# Nanobody design against a Desulfovibrionaceae helix-turn-helix regulator

The target is a helix-turn-helix transcriptional regulator from Desulfovibrionaceae, possibly just one domain of the full protein. The binder is a nanobody, numbered sequentially along its chain rather than by an antibody scheme.

Target sequence: MFKSNIKKIMNEKKVTIRDAVEVSGLSSATIHKLRDDEGIAECRLSTLAKIGSALGVKTKRLYDEVEDRMVEKE

Starting nanobody: QVQLVESGGGSVQAGGSLRLSCAASGSISRFSRIGWYRQAPGKQRELVAAITSEDGTSYADFVKGRFTISRDNAKNTVYLQMNSLKPEDTAVYYCKATLESGSSSGGDYDYWGQGTQVTVSS

Computed backbone of the complex, before any changes:
Amino acid sequence: MFKSNIKKIMNEKKVTIRDAVEVSGLSSATIHKLRDDEGIAECRLSTLAKIGSALGVKTKRLYDEVEDRMVEKE
Amino acid sequence: QVQLVESGGGSVQAGGSLRLSCAASGSISRFSRIGWYRQAPGKQRELVAAITSEDGTSYADFVKGRFTISRDNAKNTVYLQMNSLKPEDTAVYYCKATLESGSSSGGDYDYWGQGTQVTVSS
């Protein structure tokens, strides 16, 4: 299972959706998908590299691999 | 209409320092974010540093404490102090400012400076 860190990193790096669109060339719809765990799990690495540049981070920071059911306690 | 004027670029040897300035027409407190981006030939534009109207700062991971963003509201200027420069820092550096619209129609405005060249020789 993959967890998206993109929303968190956008807040930390002070990058808005509009900033990310303008710098990465990705659509706003794509960026919204990447901010969700399911969306990031299904994307190409080349797509992650583009938003990684806009956020000033390496691709590996954009996600974490987590074990199933460890986050299901809610 | 908003104008951003960048200055302070130039050539330095590796290990050197430069201070970039981004002077805005009007009060910089009207901008929700001001950031520095850079682009080397053949590469994507990438974030370097950003500062918010509340003085929150952020940096790209490659900065690793070498650069410091700051602002001076009285001078309507944002600075990027760049220390310990490396050849890979060679790029055109752009100032970008986001003016938050007071309208609910979603009329945020982004303004870019013309860019200033930074060249770091080995």
């Amino acid at each position: 299972m993959f967890k998206s860190n993109i929303k968190k990193i956008m807040n930390e790096k002070k990058v808005t959706i509009r900033d990310a669109v303008e710098v990465s060339g990705l659509s706003s719809a794509t960026i919204h998908k990447l901010r969700d765990d399911e969306g990031i799990a299904e994307c190409r690495l080349s797509t992650l590299a583009k938003i990684g540049s806009a956020l000033g981070v390496k691709t590996k920071r954009l996600y974490d691999e987590v074990e199933d059911r460890m986050v299901e306690k809610e | 209409q908003v104008q951003l004027v960048e200055s302070g670029g130039g050539s330095v040897q590796a290990g050197g320092s430069l201070r970039l300035s981004c002077a805005a027409s009007g009060s910089i407190s009207r901008f929700s974010r001001i950031g520095w981006y850079r682009q080397a030939p053949g590469k994507q534009r990438e974030l370097v540093a950003a500062i918010t109207s509340e003085d929150g700062t952020s940096y790209a991971d490659f900065v690793k404490g070498r650069f410091t963003i700051s602002r001076d509201n009285a001078k309507n200027t944002v600075y990027l102090q760049m220390n310990s420069l490396k050849p890979e820092d060679t790029a055109v550096y752009y100032c970008k400012a986001t003016l938050e619209s007071g309208s609910s129609s979603g009329g945020d405005y982004d303004y870019w400076g013309q860019g200033t060249q930074v060249t770091v020789s080995s």

The site spans helices and loops. It includes the target's Lys13, Lys14, Val15 and Thr16, a charged helical patch of Arg18, Asp19 and Glu22 beside Val23, and a stretch from Ala49 to Arg61. The nanobody meets it with both its CDR loops and its framework.

All structures and outcomes here are computed predictions, not measurements. Each trial applies a few swaps to the working design, the best one so far, and is compared with it.

## Trial 1: binder positions 56 and 110

The binder takes tryptophan in place of Gly56 in CDR2 and lysine in place of Asp110 in CDR3. The glycine only grazes the target's Lys14. The aspartate forms a salt bridge with the target's Arg18 but also lies near its like-charged Asp19 and Glu22.

Once these swaps are introduced, the nanobody becomes a far weaker binder in the prediction, with no reliable placement on the target. Tryptophan may be too bulky for the loop, or the long, positive lysine may clash with Arg18. The starting design stays.

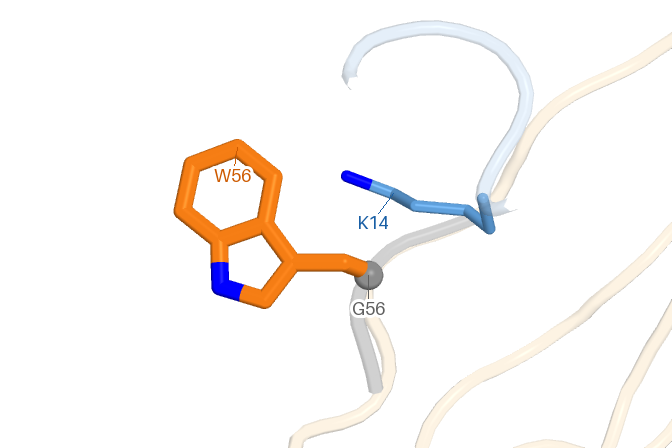
Tryptophan in place of Gly56, overlaid on the earlier pose near the target's Lys14, with the old side chain gray, the new one orange and target residues blue. In every panel, a dashed line is a polar contact in that particular model; the text follows the consensus of the predictions, so the two can differ.

## Trial 2: binder positions 58 and 108

This trial puts asparagine in place of Ser58 in CDR2 and arginine in place of Asp108 in CDR3. The serine rests against the target's Lys13 and hydrogen-bonds to its backbone, while the aspartate brushes the target's Arg18.

Bearing these swaps, the binder is predicted to bind much less strongly, and its pose becomes uncertain. Asparagine may be too long to keep serine's close backbone bond, and the new arginine could repel Arg18. Neither is kept.

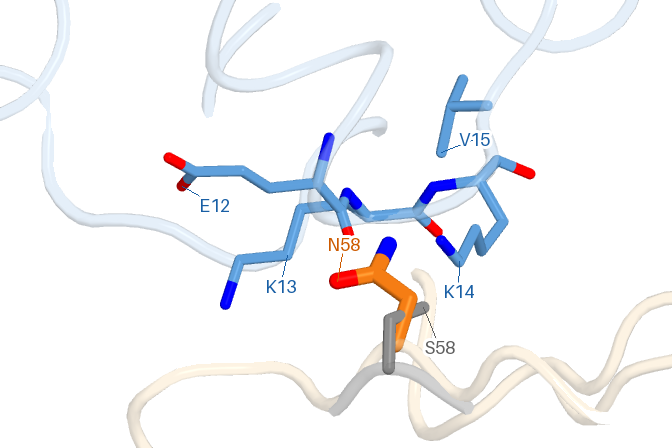
Asparagine in place of Ser58, overlaid on the earlier pose beside the target's Glu12 to Val15.

## Trial 3: binder positions 58 and 108

Here the binder has glutamate in place of both Ser58, which bonds to the backbone of the target's Lys13, and Asp108, at the fringe of the target's Arg18.

Per the model, binding moves sharply downward, and no trustworthy complex forms. The swap at 108 preserves charge, so suspicion falls more on 58. Glutamate might seem suited to the target's lysines, but it cannot donate a hydrogen bond to a backbone carbonyl as serine can. Both swaps are dropped.

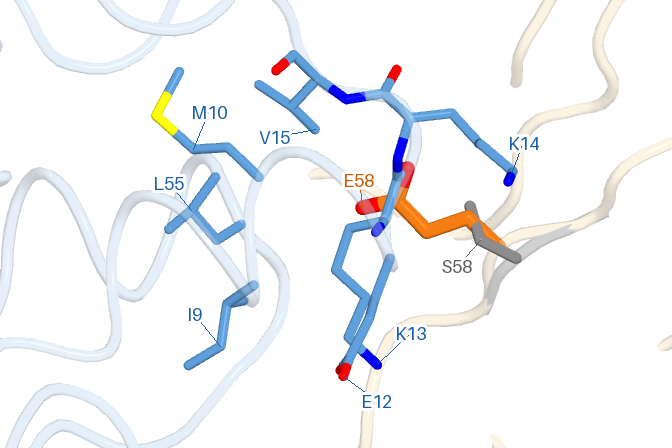
Glutamate in place of Ser58, overlaid on the earlier pose among target residues including Lys13, Lys14 and Val15.

## Trial 4: binder positions 96 and 110

CDR3 receives alanine in place of Lys96 and asparagine in place of Asp110. The lysine forms salt bridges with the target's Asp19 and Glu22, and the aspartate pairs with the target's Arg18.

The predicted outcome is a large loss, with no dependable pose. Together the swaps strip away CDR3's charge pairing with this helix. Lys96 may matter most, as it sits against acidic residues, but the trial does not separate the two. The working design is unchanged.

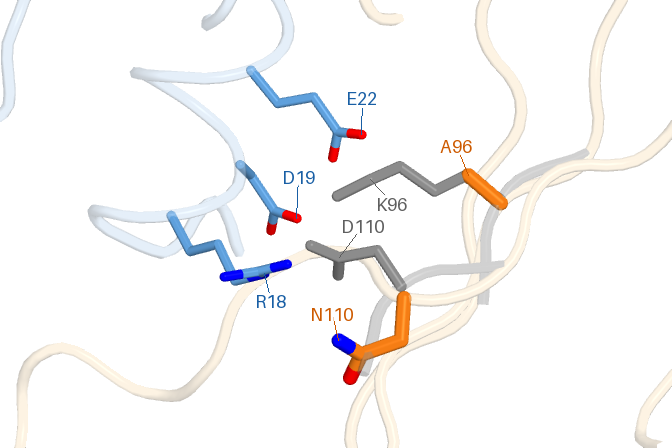
Alanine in place of Lys96 and asparagine in place of Asp110, overlaid on the earlier pose by the target's Arg18, Asp19 and Glu22.

## Trial 5: binder positions 59 and 107

The swaps are serine in place of Tyr59 in CDR2 and glutamate in place of Gly107 in CDR3. The tyrosine hydrogen-bonds through its backbone to the target's Lys13, and the glycine makes no lasting contact.

This variant is predicted to bind more tightly than the working design. Ser59 keeps the backbone bond and Glu107 stays clear of the target, so the contacts do not explain the gain. Both swaps enter the working design.

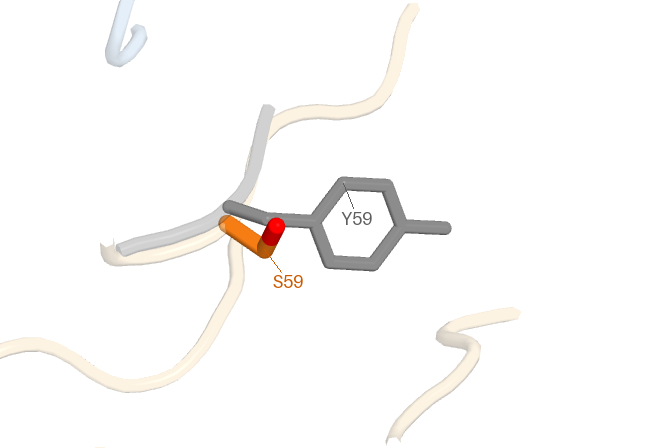
Serine in place of Tyr59, with no target residue near enough to be drawn.

## Trial 6: binder positions 33 and 109

The binder takes lysine in place of Arg33 in CDR1 and glycine in place of Tyr109 in CDR3. In the working design, the arginine lies against the target's Thr16 and the tyrosine only skims the target's Arg18.

With these swaps in, the nanobody becomes a tighter binder in the model. Lys33 rests on the target's Lys14, hydrogen-bonds to its backbone and forms a salt bridge with the target's Asp19, while Gly109 remains peripheral. The slimmer lysine plausibly reaches both partners at once, though the glycine may also contribute. Both are carried forward.

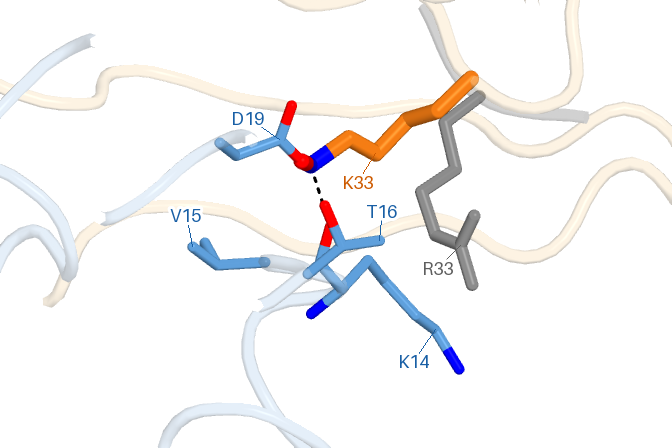
Lysine in place of Arg33, with the target's Lys14, Val15, Thr16 and Asp19.

## Trial 7: binder positions 59, 99 and 110

This trial puts tyrosine in place of Ser59, glutamine in place of Leu99 in CDR3 and tryptophan in place of Asp110. On the target, the serine's backbone bonds to Lys13, the leucine grazes Arg18, and the aspartate pairs with Arg18 while pressing against Glu22.

So modified, the binder is expected to bind less strongly. Tyr59 keeps the backbone bond and Gln99 points clear. Trp110 lies against the target's Arg18 and Glu22 and hydrogen-bonds to the latter. The binder's Gln44 also gains a bond to the backbone of the target's Ser24, and its Lys96 settles against Glu22.

These added contacts do not account for a loss. Bulk at 110 or the return of tyrosine at 59 could be the cost, and the swaps are discarded.

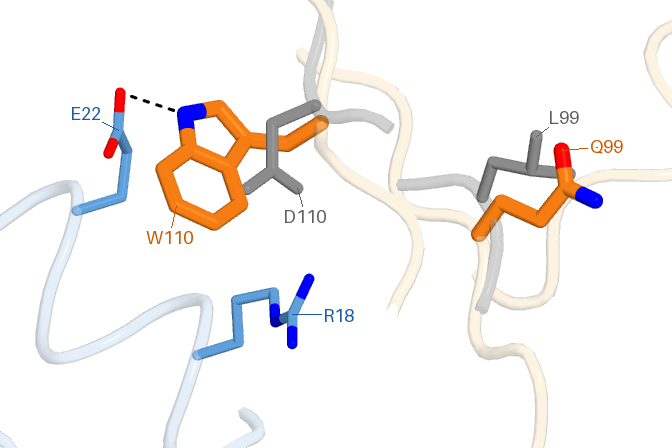
Tryptophan in place of Asp110 and glutamine in place of Leu99, near the target's Arg18 and Glu22.

## Trial 8: binder positions 50 and 107

The binder has tyrosine in place of Ala50 in CDR2 and glutamine in place of Glu107. The alanine lightly touches the target's Lys13, and the glutamate has no steady partner.

Modelled binding moves steeply downward, and the binder has no convincing pose. A ring at 50 may crowd the spot where CDR2 meets Lys13, although losing the charge at 107 could also matter. Neither swap stays.

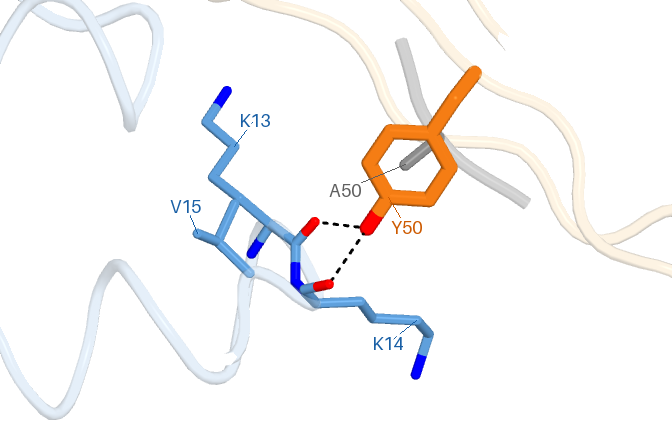
Tyrosine in place of Ala50, beside the target's Lys13, Lys14 and Val15.

## Trial 9: binder positions 58 and 106

The swaps are asparagine in place of Ser58 and arginine in place of Gly106 in CDR3. The serine bonds to the backbone of the target's Lys13 and now nestles against its Lys14 as well. The glycine makes no regular contact.

Against the working design, the computed result is a heavy loss, with no reliable pose. Asparagine has now fared badly with different partner swaps, which strengthens the inference that space at 58 is tight. The working design stands.

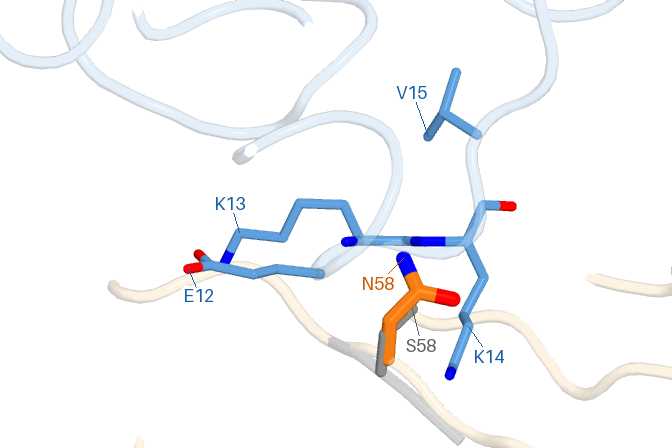
Asparagine in place of Ser58, overlaid on the earlier pose next to the target's Glu12, Lys13, Lys14 and Val15.

## Trial 10: binder positions 33, 59 and 100

The binder takes arginine in place of Lys33, threonine in place of Ser59 and tyrosine in place of Glu100 in CDR3. On the target, the lysine links Lys14 and Asp19, the serine's backbone bonds to Lys13, and the glutamate just reaches Arg18.

This variant is predicted to bind far less tightly and cannot be placed with confidence. Earlier designs dock with Arg33, so that swap alone is an unlikely explanation. A branched residue at 59 or the loss of an acid near Arg18 may contribute. None is kept.

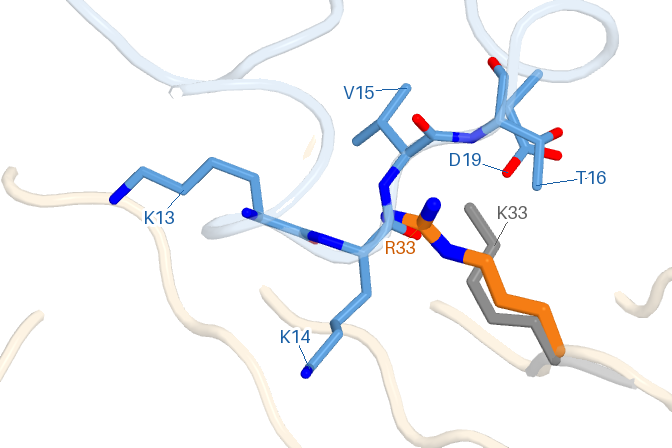
Arginine in place of Lys33, overlaid on the earlier pose by the target's Lys13 to Thr16 and Asp19.

## Trial 11: binder positions 33 and 59

This trial puts glutamine in place of Lys33, which engages the target's Lys14 and Asp19, and methionine in place of Ser59, whose backbone bonds to the target's Lys13.

After these swaps, the nanobody becomes a much weaker predicted binder with no settled pose. Glutamine cannot form the salt bridge, but the design from trial 5 docks without it, so the cause is unclear. Both swaps are set aside.

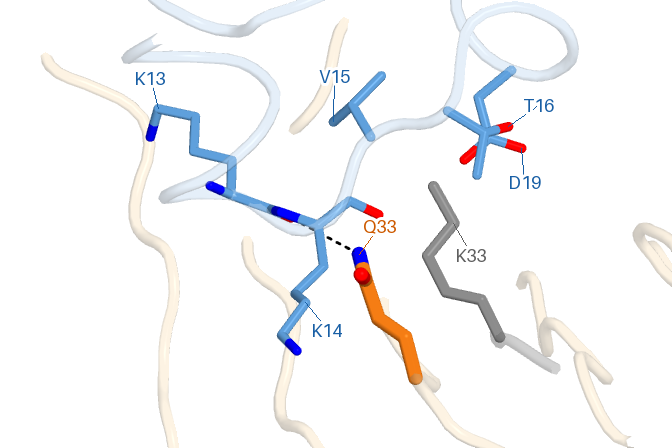
Glutamine in place of Lys33, with the target's Lys13 to Thr16 and Asp19.

## Trial 12: binder positions 59 and 109

The binder has arginine in place of Ser59 and glutamate in place of Gly109. The serine meets the target's Lys13 through its backbone, and the glycine sits at the edge of the target's Arg18.

Carrying this pair, the binder is predicted to bind far less strongly, and its placement is unreliable. Arginine may bring unwelcome positive charge toward the target's lysines, or glutamate may alter the shape of CDR3. The working design is retained.

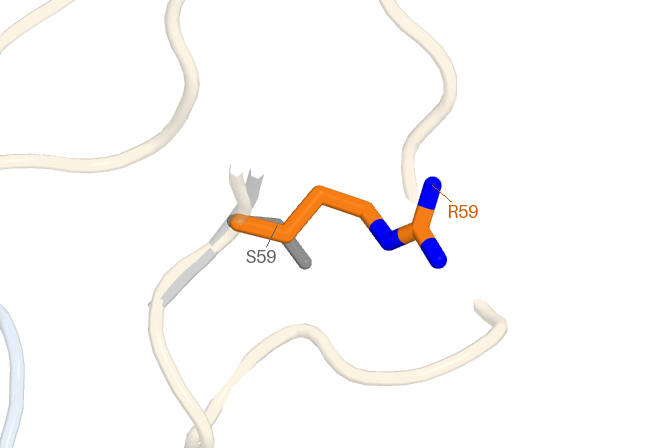
Arginine in place of Ser59, overlaid on the earlier pose, with no target residue close enough to show.

## Trial 13: binder positions 107 and 108

CDR3 receives aspartate in place of Glu107, which makes no steady contact, and serine in place of Asp108, which brushes the target's Arg18.

Per the model, binding moves neither up nor down to any clear degree. The new residues are just as peripheral as the old, and the binder's Asp110 no longer presses on the target's Glu22. The charge at 108 appears dispensable here. With no gain, the swaps are not adopted.

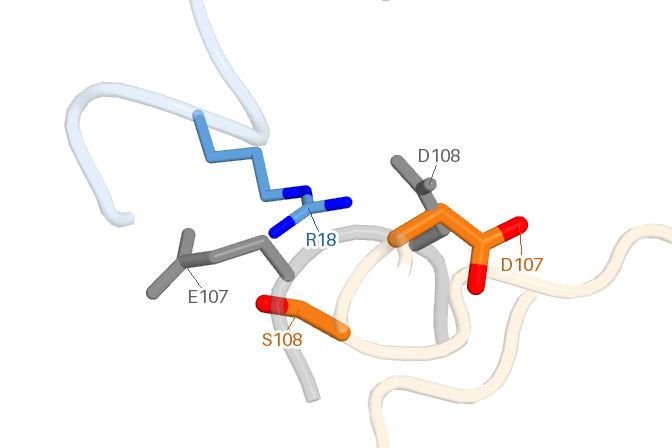
Aspartate in place of Glu107 and serine in place of Asp108 near the target's Arg18, with the old binder overlaid on the new pose.

## Trial 14: binder positions 58 and 96

The swaps are glutamine in place of Ser58, which is tucked against the target's Lys13 and Lys14, and arginine in place of Lys96, which pairs with the target's Asp19 and Glu22.

The modelled outcome is a large loss, without a credible pose. Glutamine fits the pattern of larger residues faring poorly at 58. Arginine keeps the charge at 96, but its broader tip may fit less well, and this pairing cannot settle that. Neither goes forward.

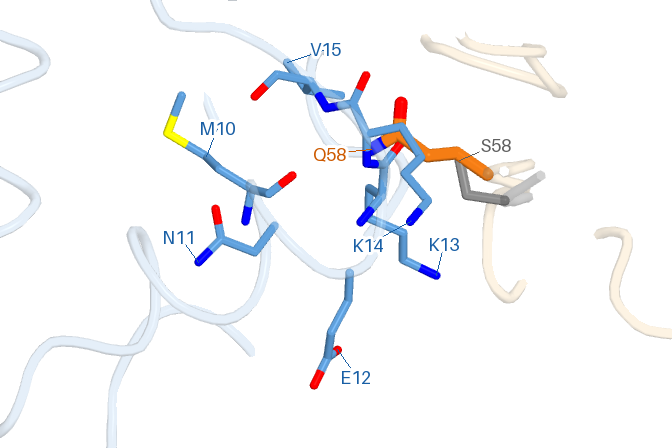
Glutamine in place of Ser58, overlaid on the earlier pose along the target's Met10 to Val15.

## Trial 15: binder positions 58 and 107

The binder takes histidine in place of Ser58, the backbone partner of the target's Lys13, and alanine in place of Glu107, which lies away from the target.

This variant is expected to bind much less tightly, and no dependable complex emerges. Histidine can donate a hydrogen bond, but its ring probably needs more room than serine's niche allows. Removing the acid at 107 may add to the loss. The working design stays.

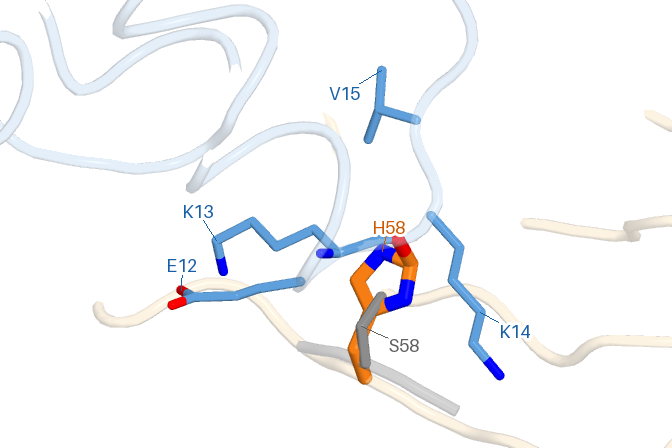
Histidine in place of Ser58, beside the target's Glu12 to Val15.

## Trial 16: binder positions 33, 99 and 110

This trial puts threonine in place of Lys33, phenylalanine in place of Leu99 and alanine in place of Asp110. On the target, the lysine engages Lys14 and Asp19, the leucine skims Arg18, and the aspartate pairs with Arg18 while lying close to Asp19 and Glu22.

Once these are introduced, the nanobody is predicted to be neither a tighter nor a weaker binder. Thr33 hydrogen-bonds to the target's Asp19, Phe99 makes no steady contact, and Ala110 only grazes the target's Arg18 and Glu22. The binder's Leu47 gains contact with the target's Val15, and its Lys96 rests on Glu22 while its Trp112 lets go of that residue.

Relief from like-charge repulsion may offset the lost salt bridges, neither of which appears essential. The swaps are not kept.

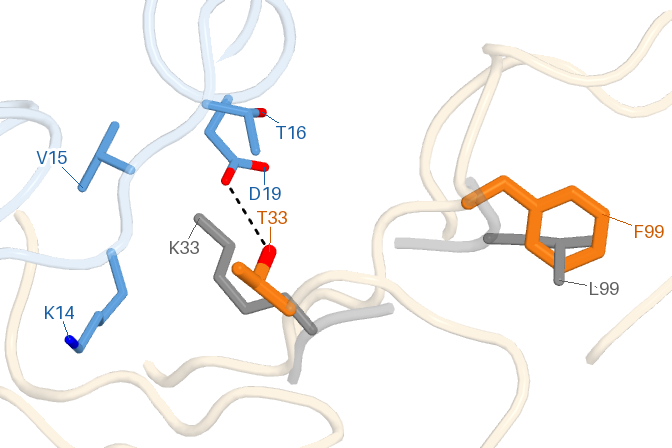
Threonine in place of Lys33 and phenylalanine in place of Leu99, with the target's Lys14, Val15, Thr16 and Asp19.

## Trial 17: binder positions 52 and 98

The binder has serine in place of Thr52 in CDR2 and isoleucine in place of Thr98 in CDR3. Thr52 leans on the target's Lys14, and Thr98 hydrogen-bonds to the target's Asp19.

With these swaps, the binder is computed to bind far less strongly. Ser52 loses contact, and Ile98 only skirts the target's Thr16 and Asp19. The binder's Lys33 also loses its bond to the Lys14 backbone, although its Asp110 is no longer close to Asp19. The likely costs are a missing methyl group at 52 and a missing hydroxyl at 98, in unknown shares. Both threonines stay.

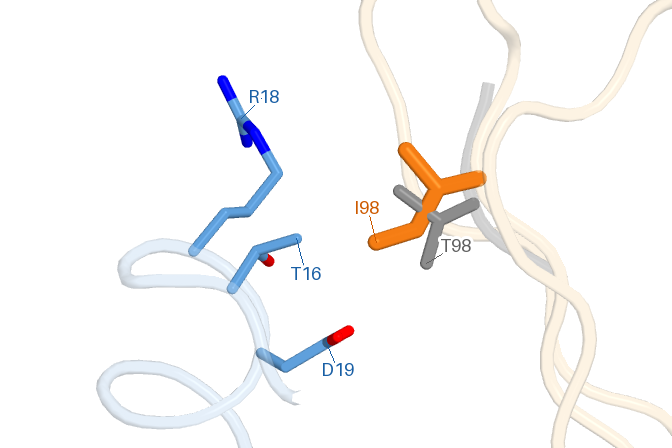
Isoleucine in place of Thr98, near the target's Thr16, Arg18 and Asp19.

## Trial 18: binder positions 107 and 110

The swaps are tryptophan in place of Glu107, which has no steady partner, and glutamine in place of Asp110, which pairs with the target's Arg18 and abuts its Glu22.

Predicted binding moves far downward. Trp107 stays off the target. Gln110 lies against the target's Arg18 and Glu22 and bonds to the Arg18 backbone, while the binder's Lys96 gains contact with Glu22. These contacts do not explain so large a drop. A longer side chain at 110 or an exposed ring replacing the acid at 107 may be responsible. Both are dropped.

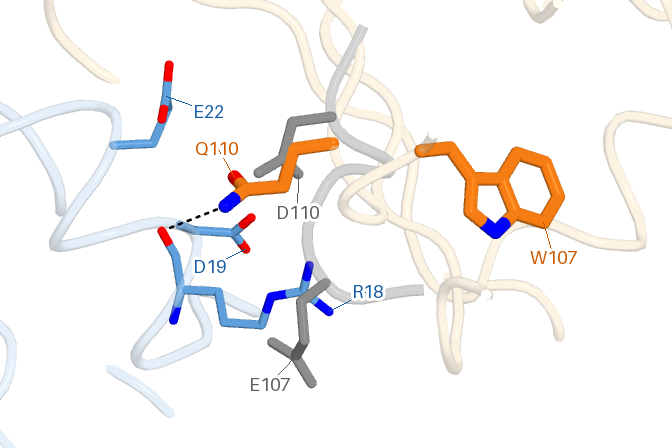
Glutamine in place of Asp110 and tryptophan in place of Glu107, with the target's Arg18, Asp19 and Glu22.

## Trial 19: binder positions 33, 99 and 110

The binder takes histidine in place of Lys33, tyrosine in place of Leu99 and serine in place of Asp110. On the target, the lysine links Lys14 and Asp19, the leucine brushes Arg18, and the aspartate bridges to Arg18 beside the like charges of Asp19 and Glu22.

Compared with the working design, the predicted outcome is a gain. His33 rests on the target's Thr16, Tyr99 has no steady contact, and Ser110 hydrogen-bonds to the target's Glu22. As in trial 16, the binder's Leu47 reaches the target's Val15, and its Lys96 settles on Glu22 as its Trp112 releases it.

Serine plausibly turns a repulsion into a hydrogen bond without adding bulk, though no single swap can be credited. All three are carried forward.

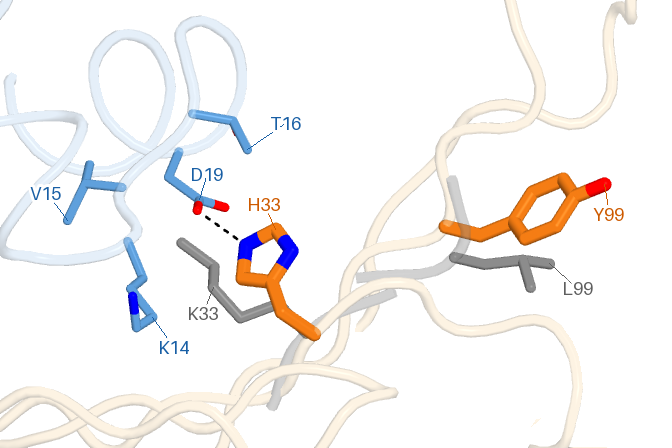
Histidine in place of Lys33 and tyrosine in place of Leu99, with the target's Lys14, Val15, Thr16 and Asp19.

## The resulting design

The design from trial 19 is the best overall. It is predicted to bind far better than the starting nanobody, with a confidently modelled interface. It differs from the start at His33, Ser59, Tyr99, Glu107, Gly109 and Ser110.

Final nanobody: QVQLVESGGGSVQAGGSLRLSCAASGSISRFSHIGWYRQAPGKQRELVAAITSEDGTSSADFVKGRFTISRDNAKNTVYLQMNSLKPEDTAVYYCKATYESGSSSGEDGSYWGQGTQVTVSS

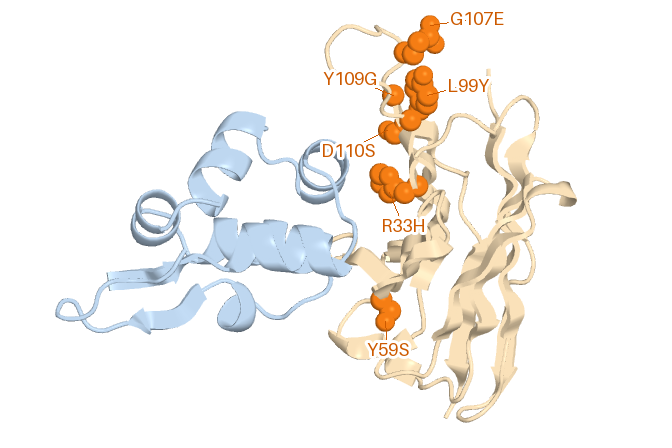
The whole final complex, with the target pale blue, the binder pale orange and the side chains changed from the start shown as orange spheres.

## What this target wants from a binder

The predictions favor keeping the framework contacts, which no trial alters. The binder's Tyr37, Arg45 and Trp112 cover the target's Val23, and its Leu47 lies against the target's Lys13, Val15 and Leu55 while pairing backbones with Ser53. The binder's Asp61 supplies an acid for the target's Lys13 and Arg61.

Along the target's Lys13 and Lys14, the predictions favor compact binder residues: Ala50, Thr52, Ser59 and especially Ser58, whose hydroxyl reaches the target backbone. Every variant with a larger residue at 58 loses its pose, though each carries a second swap.

Facing the target's Asp19 and Glu22, the models favor lysine at binder position 96, a hydroxyl at 98 and a small neutral residue at 110, with serine in the best design. Position 33 accepts several side chains and need not be charged. Position 107 makes no steady contact, yet every variant that removes its newly gained acid fares much worse, for reasons the contacts do not reveal.

The predictions argue against bulk in CDR2, long side chains at 110 and giving up the polar partners of the target's Asp19 at 96 and 98. Because swaps always come in groups, these preferences are inferences from the computed pattern.